# Side-chain replacements in a minibinder against ribosomal protein uL13

The target was large ribosomal subunit protein uL13 from the DPANN group.

Target sequence: MMKVIDATNLVLGRMATRVAKLALSGEEVAVVNCEKAVISGRQNSIVARYKAREVRATPFRGPRRRRHPERIVKRAIRGMLPAGKWTENSRGRLAFGRVKCYLGIPTEFKDKPLETIEKASFLKVTTPYYLTIEKLSQLLKGGHN

Starting minibinder, 78 residues: DEKEEREIRRALRDLRRKLRRLRRARRRGKKGSKDVVDAEIALDRAFEDIMDAFEKHRNSPVKFRILEEVDKLDDQVD

Folding the sequences together gives this model.
């Protein structure tokens, strides 16, 4: 019933698009190993983009909570989902409620088959420039020094 | 409204452009060349720009249709 997706080596933006589509189709989705997802590009460019996102309104409280890897991933998925005040917006809100994001693999999913999204795999990308979500989280937390 | 839709559609056009750039670079370049690497990064950034546009214009109803278009483009990357 619940689809458990291993975020390891998945490119965040492409993974978020696919997870959003699954959630909109009615599937319950758990994204595990969120810290092991990646963003391609140069470190300074990525950090600047994610710092800019912190200043915009967000459903998560407090800047330190927004910097946790599972919150970074969940926000990326939320960013792909339509949201609003009208009838169609209930689809996006319900879809977002179907998505849970985790560090590592929680005990409740230990015995479940983990799935991947081959189209989002960083292993098929040739660029050597990337940043894991774990490292991004560390850089965002250190950035307020 | 019209301004919100234009901004979101601009991000979608940018994604299409980056997909074409990547396809062109793959045909002309060796695997791992600078042009292919730069195009891969630009494409991933275009997906991030879609996320930013969607978040900025959270209440825009056009997002449902545009997400379908993004999904179709994502299927074409490989």

All structures and binding outcomes here were computed, and none was measured.

## L67->Y/V77->L

The replacements L67->Y/V77->L were predicted to make the binder less potent than its parent, the starting design. Binder L67 had only grazed target L24 and M80; tyrosine packed against both and hydrogen-bonded to the backbone of target K21. Position 77 stayed against target R14. Elsewhere, binder E55 lost its salt bridge to target R75, and binder R58 its backbone hydrogen bond to target A83. Fitting the larger ring may have disturbed these contacts, although neither replacement was tested alone.

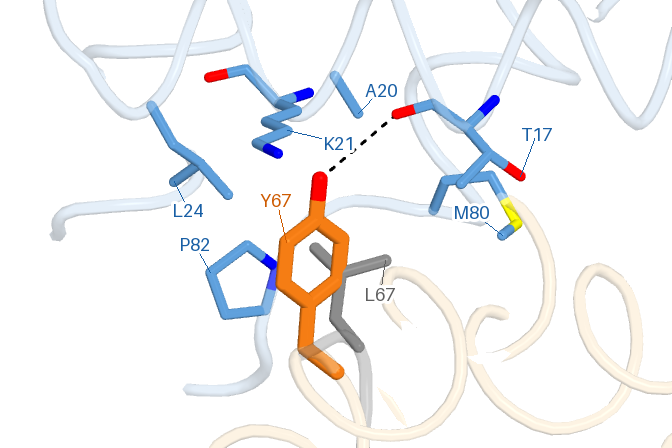
L67->Y near target K21, L24 and M80, with the old side chain gray, the new one orange and target residues blue. Throughout, dashed lines are the polar contacts of just the one model drawn; the description keeps to bonds found in a majority of the models.

## I41->M/D75->S

With I41->M/D75->S, the modelled complex remained about as stable as before. Methionine covered target G41 and Y129, as isoleucine had. Serine exchanged the aspartate's salt bridges to target R18 and K119 for a hydrogen bond to K119. Binder D71 picked up a salt bridge to that lysine, which perhaps compensated. The parent was retained.

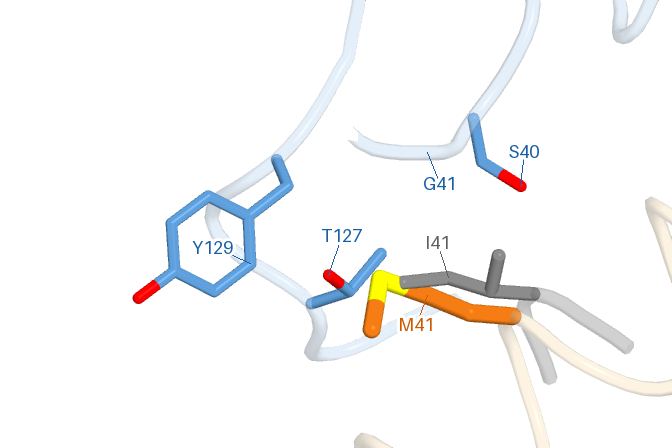
I41->M beside target S40, G41, T127 and Y129.

## R58->Q

For R58->Q, binding was expected to hold. Glutamine removed a positive charge from beside target R78, but also gave up the packing against that residue, and the two effects may have cancelled. The backbone-to-backbone hydrogen bond with target A83, which needed no particular side chain, survived. The replacement was not kept.

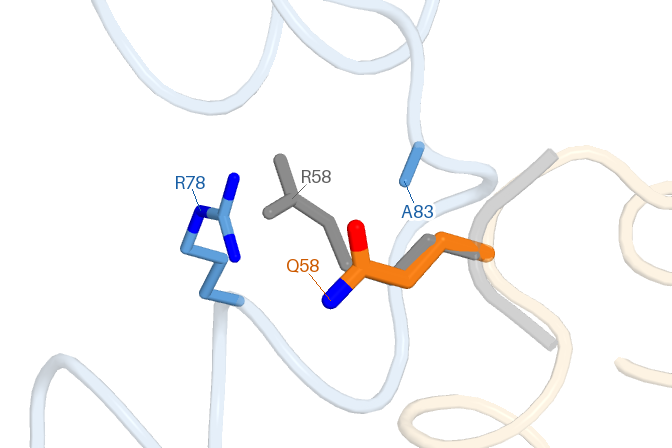
R58->Q with target R78 and A83.

## F64->Q/L67->Y

As a result of F64->Q/L67->Y, predicted affinity decreased. Binder F64 had rested on target P82 and R91, whereas glutamine scarcely reached R91. The tyrosine now lay against target M80, L81 and P82 and hydrogen-bonded to the L81 backbone, while binder D49 lost its salt bridge to target R49. Again the tyrosine added local contacts within a poorer variant, and the parent stood.

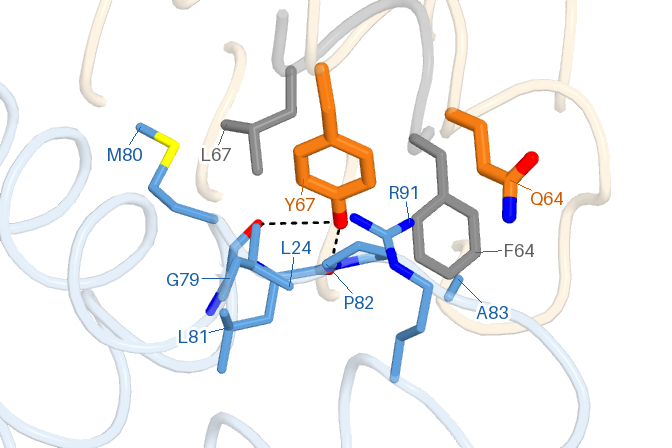
F64->Q/L67->Y among target M80, L81, P82 and R91.

## D78->V

In the prediction, D78->V left the binder no more or less sticky toward the target. Neither side chain made a lasting target contact from this C-terminal position, which probably explained why losing the charge mattered so little. The starting design remained the parent.

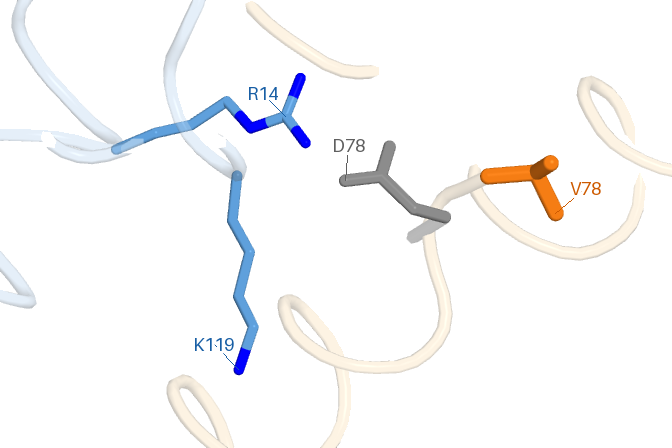
D78->V shown with target R14 and K119.

## I41->L/F54->Y

The I41->L/F54->Y variant was computed to bind less potently than the parent and was dropped. Leucine, branched differently from isoleucine, touched target T127 instead of G41 and Y129. The ring at binder position 54 left target M80 for R78 and G79, hydrogen-bonding to R78, and binder M51 lost M80 as well. Uncovering that hydrophobic methionine was a plausible cost, though the change at 41 could also have contributed.

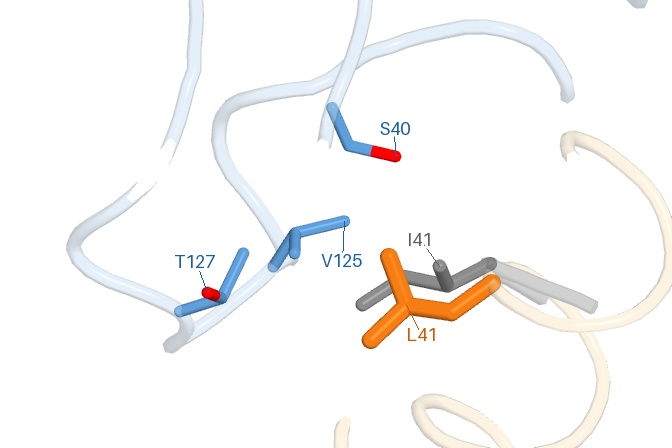
I41->L near target S40, V125 and T127, with the old binder laid onto the new pose.

## M51->K/D52->Q

Owing to M51->K/D52->Q, the predicted complex weakened greatly, and the pair was discarded. In the parent's second helix, M51 had packed against target G13, A76 and M80, while D52 formed salt bridges with target R53 and R56. The variant could not be placed reliably on the target, so its contacts were unknown. Putting a charge into a nonpolar patch while removing an acid from beside two arginines probably undermined both kinds of interaction.

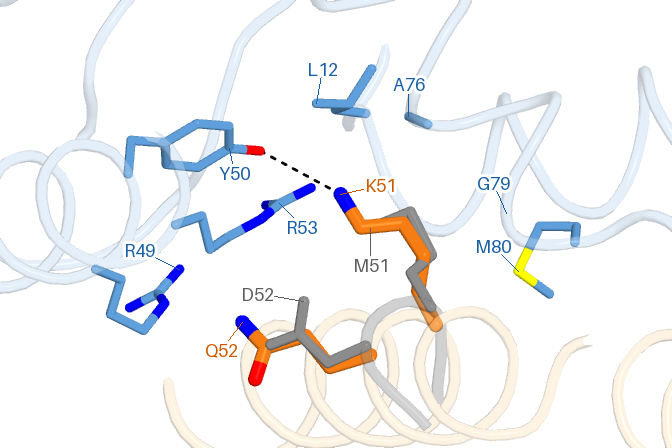
M51->K/D52->Q with target R49, R53, A76 and M80.

## K63->I

For K63->I, the model expected binding to rise, and this variant became the parent. Isoleucine gave up the lysine's hydrogen bond to the backbone of target L81 but stayed against target P82. In the adjacent binder loop, R58 gained packing with target A83, and N59 a backbone hydrogen bond with target N89. A compact nonpolar side chain may have suited the proline ring better, while also removing a positive charge facing a basic target.

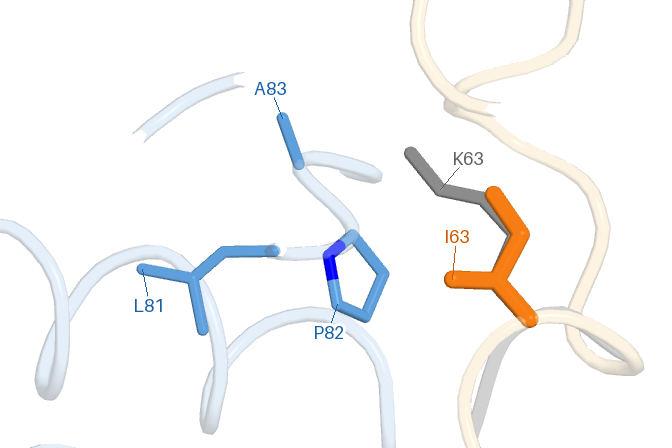
K63->I beside target L81, P82 and A83.

## N59->T/L67->I

Computed affinity fell sharply as a result of N59->T/L67->I, so neither was kept. Position 59 lost its hydrogen bond with target N89 and only brushed target A83 and G84. Position 67 shifted from target K21 to L24, and the salt bridges from binder E55 to target R75 and binder E68 to target K21 disappeared. Both new side chains branch at the beta carbon, which may have strained the loop, the third helix or both.

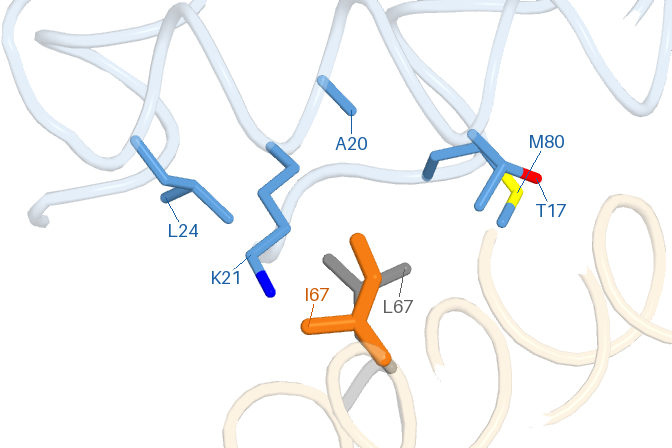
L67->I among target T17, A20, K21, L24 and M80.

## E68->D/D74->N

The pair E68->D/D74->N made the modelled binder stickier toward the target and was carried forward. The shorter acid at 68 preserved the salt bridge to target K21. Asparagine at 74 surrendered salt bridges to target R14 and R18, lying against R14 and hydrogen-bonding to its backbone. Binder D44 now paired with target R14, and binder L67 and V70 settled against target T17. The third helix may thus have seated better, but the gain could not be assigned to either replacement.

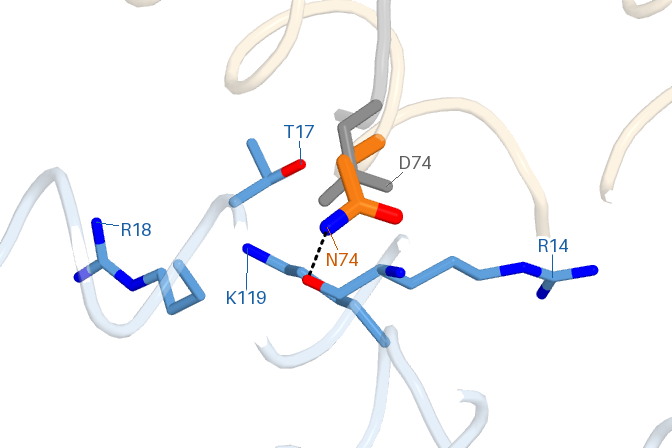
D74->N with target R14, T17, R18 and K119.

## L67->M

On its own, L67->M was predicted to make the binder less potent. In the new parent, leucine touched target T17, A20, K21 and M80; methionine retained only T17 and M80. Leucine's forked end apparently filled this space better than an unbranched, flexible chain, even a hydrophobic one. Leucine stayed.

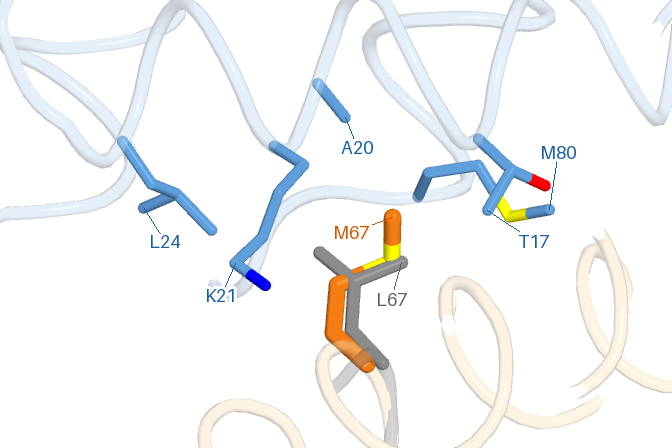
L67->M near target T17, A20, K21 and M80.

## E40->D/L67->Q

Owing to E40->D/L67->Q, the modelled complex became much weaker, and the parent was retained. Binder E40 had hydrogen-bonded to the backbone of target T126 and T127 and to the T126 side chain. Aspartate lost those bonds and paired with target R14, still touching target V125. Glutamine at 67 abandoned the leucine's contacts for target L24. Shorter reach at 40 and added polarity at 67 could each have hurt.

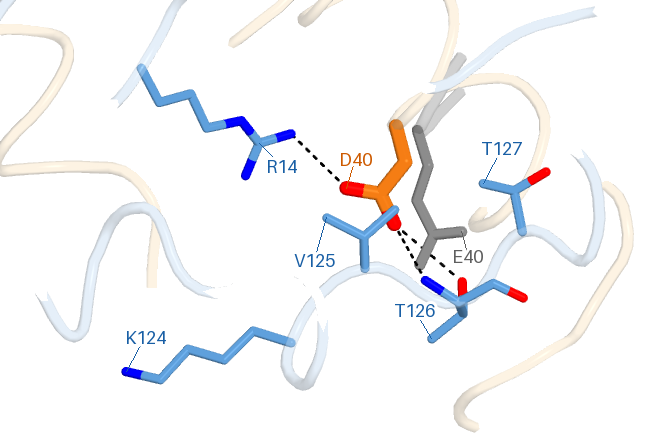
E40->D beside target R14, V125, T126 and T127.

## D44->L/E48->D

For D44->L/E48->D, binding was expected to fall steeply. Leucine packed against target V11, S40, F122 and V125, but could not reproduce the aspartate's salt bridge to target R14 or hydrogen bond to S40. The shorter acid at 48 paired with target R49 and R53 but lost both packing and a hydrogen bond with target Y50. The new contacts seemed a poor trade for these specific polar ones, and the variant was set aside.

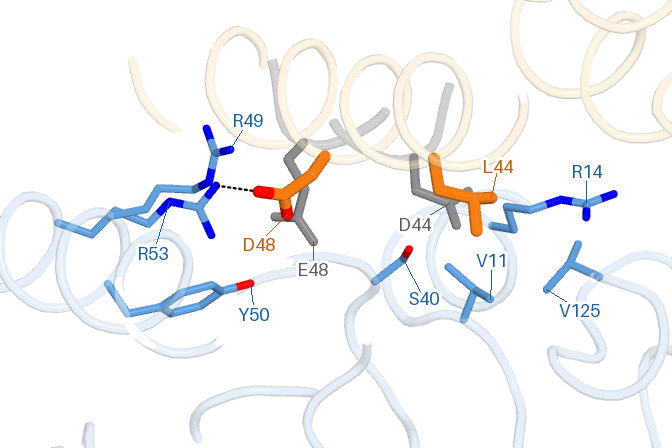
D44->L/E48->D among target R14, S40, R49, Y50 and R53.

## E40->F/E55->M

As a result of E40->F/E55->M, predicted affinity increased, giving a new parent. Phenylalanine relinquished the hydrogen bonds to target T126 and T127 and nestled among target V11, R14, F122 and V125. Methionine exchanged a salt bridge to target R75 for packing against target R53 and G79, and binder M51 also reached G79. The added nonpolar burial probably outweighed the lost polar bonds, although the two contributions were not separated.

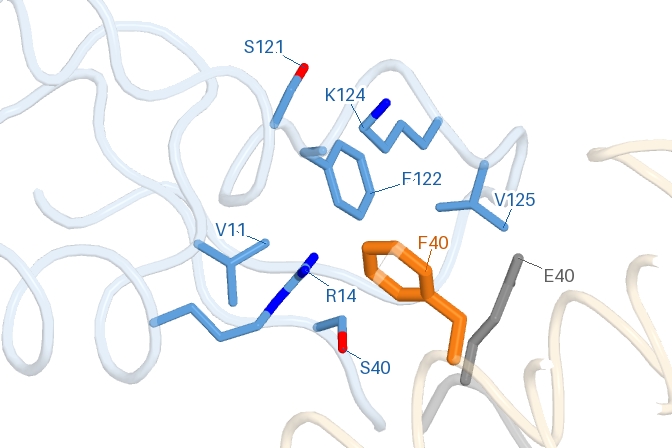
E40->F with target V11, R14, F122 and V125.

## F64->E

By prediction, F64->E left the binder about as sticky as its parent and was not adopted. Glutamate still lay against target L24 and R91, losing target P82 but adding a salt bridge to R91. The charge pair may have made up for the missing ring.

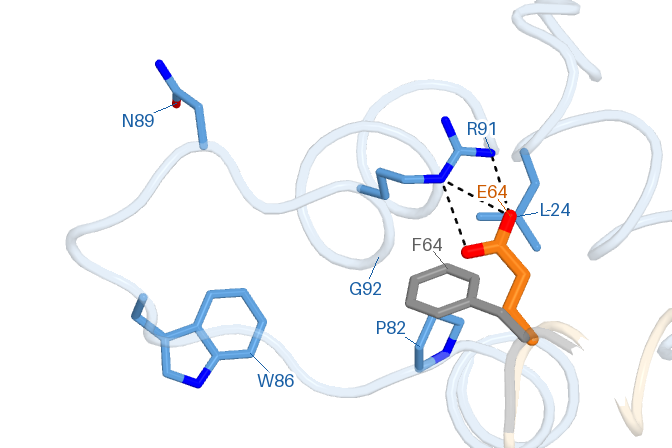
F64->E near target L24, P82 and R91.

## F54->Y/F64->L

The replacements F54->Y/F64->L were computed to make the binder far less potent and were rejected. Leucine kept the phenylalanine's contacts with target L24, P82 and R91, and tyrosine kept target M80 while adding G79, so the local contacts did not explain the drop. Farther away, binder F40 lost target V11 and F122, and binder V37 lost target V125, suggesting a shift in how the second helix sat.

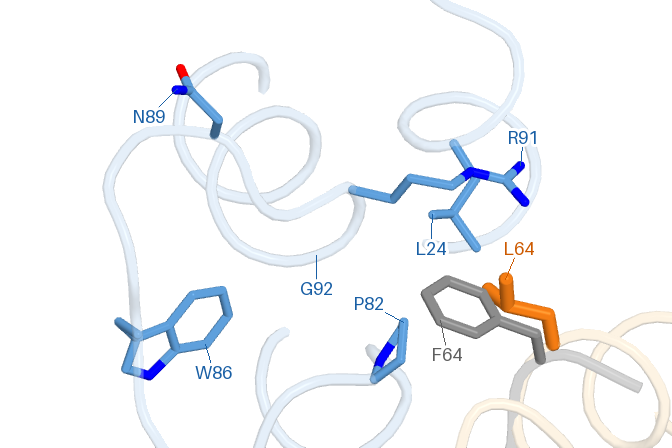
F64->L among target L24, P82, W86 and R91.

## The final design: E40->F/E55->M/K63->I/E68->D/D74->N

The best design was the parent established by E40->F/E55->M. It was predicted to bind far better than the starting design, with a confidently modelled interface.

Final sequence: DEKEEREIRRALRDLRRKLRRLRRARRRGKKGSKDVVDAFIALDRAFEDIMDAFMKHRNSPVIFRILDEVDKLNDQVD

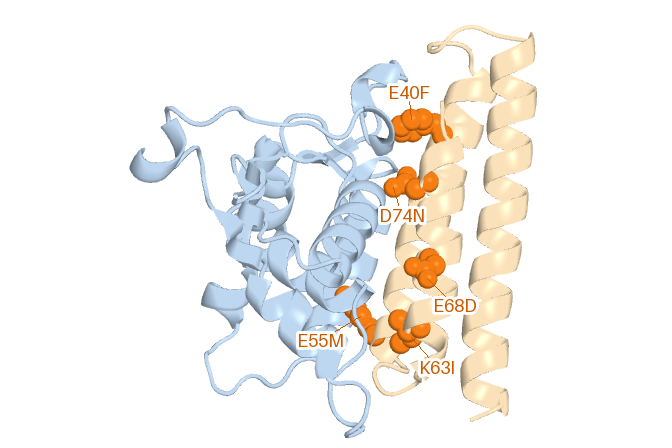
The whole final complex, with the target pale blue, the binder pale orange and side chains that differ from the start as orange spheres.

## What the predictions favored

The predictions favored nonpolar anchors interspersed with acids facing the target's basic residues. On the binder's second helix, that meant an aromatic F40 against target V11, F122 and V125, I41 against target G41 and Y129, and F47 against target G13 and R14. Binder M51, F54 and M55 covered the region around target G79 and M80. Binder D44 engaged target R14 and S40, the longer E48 reached target Y50 and R53, and D49 and D52 paired with the target's arginine cluster of R49, R53 and R56.

On the third helix, the clearest preferences, each tested alone, were isoleucine over lysine at 63, against target P82, and leucine over methionine at 67, against target T17, K21 and M80. Binder D68, D71 and D75 supplied acids for target K21 and R18, with neutral N74 beside target R14. Binder positions 58, 64 and 78 tolerated glutamine, glutamate and valine, respectively.

The predictions disfavored every variant that replaced binder L67 or put tyrosine at 54, along with the pairs M51->K/D52->Q and D44->L/E48->D. Most of that evidence came from double replacements, so it argued more firmly against those combinations than against any single side chain.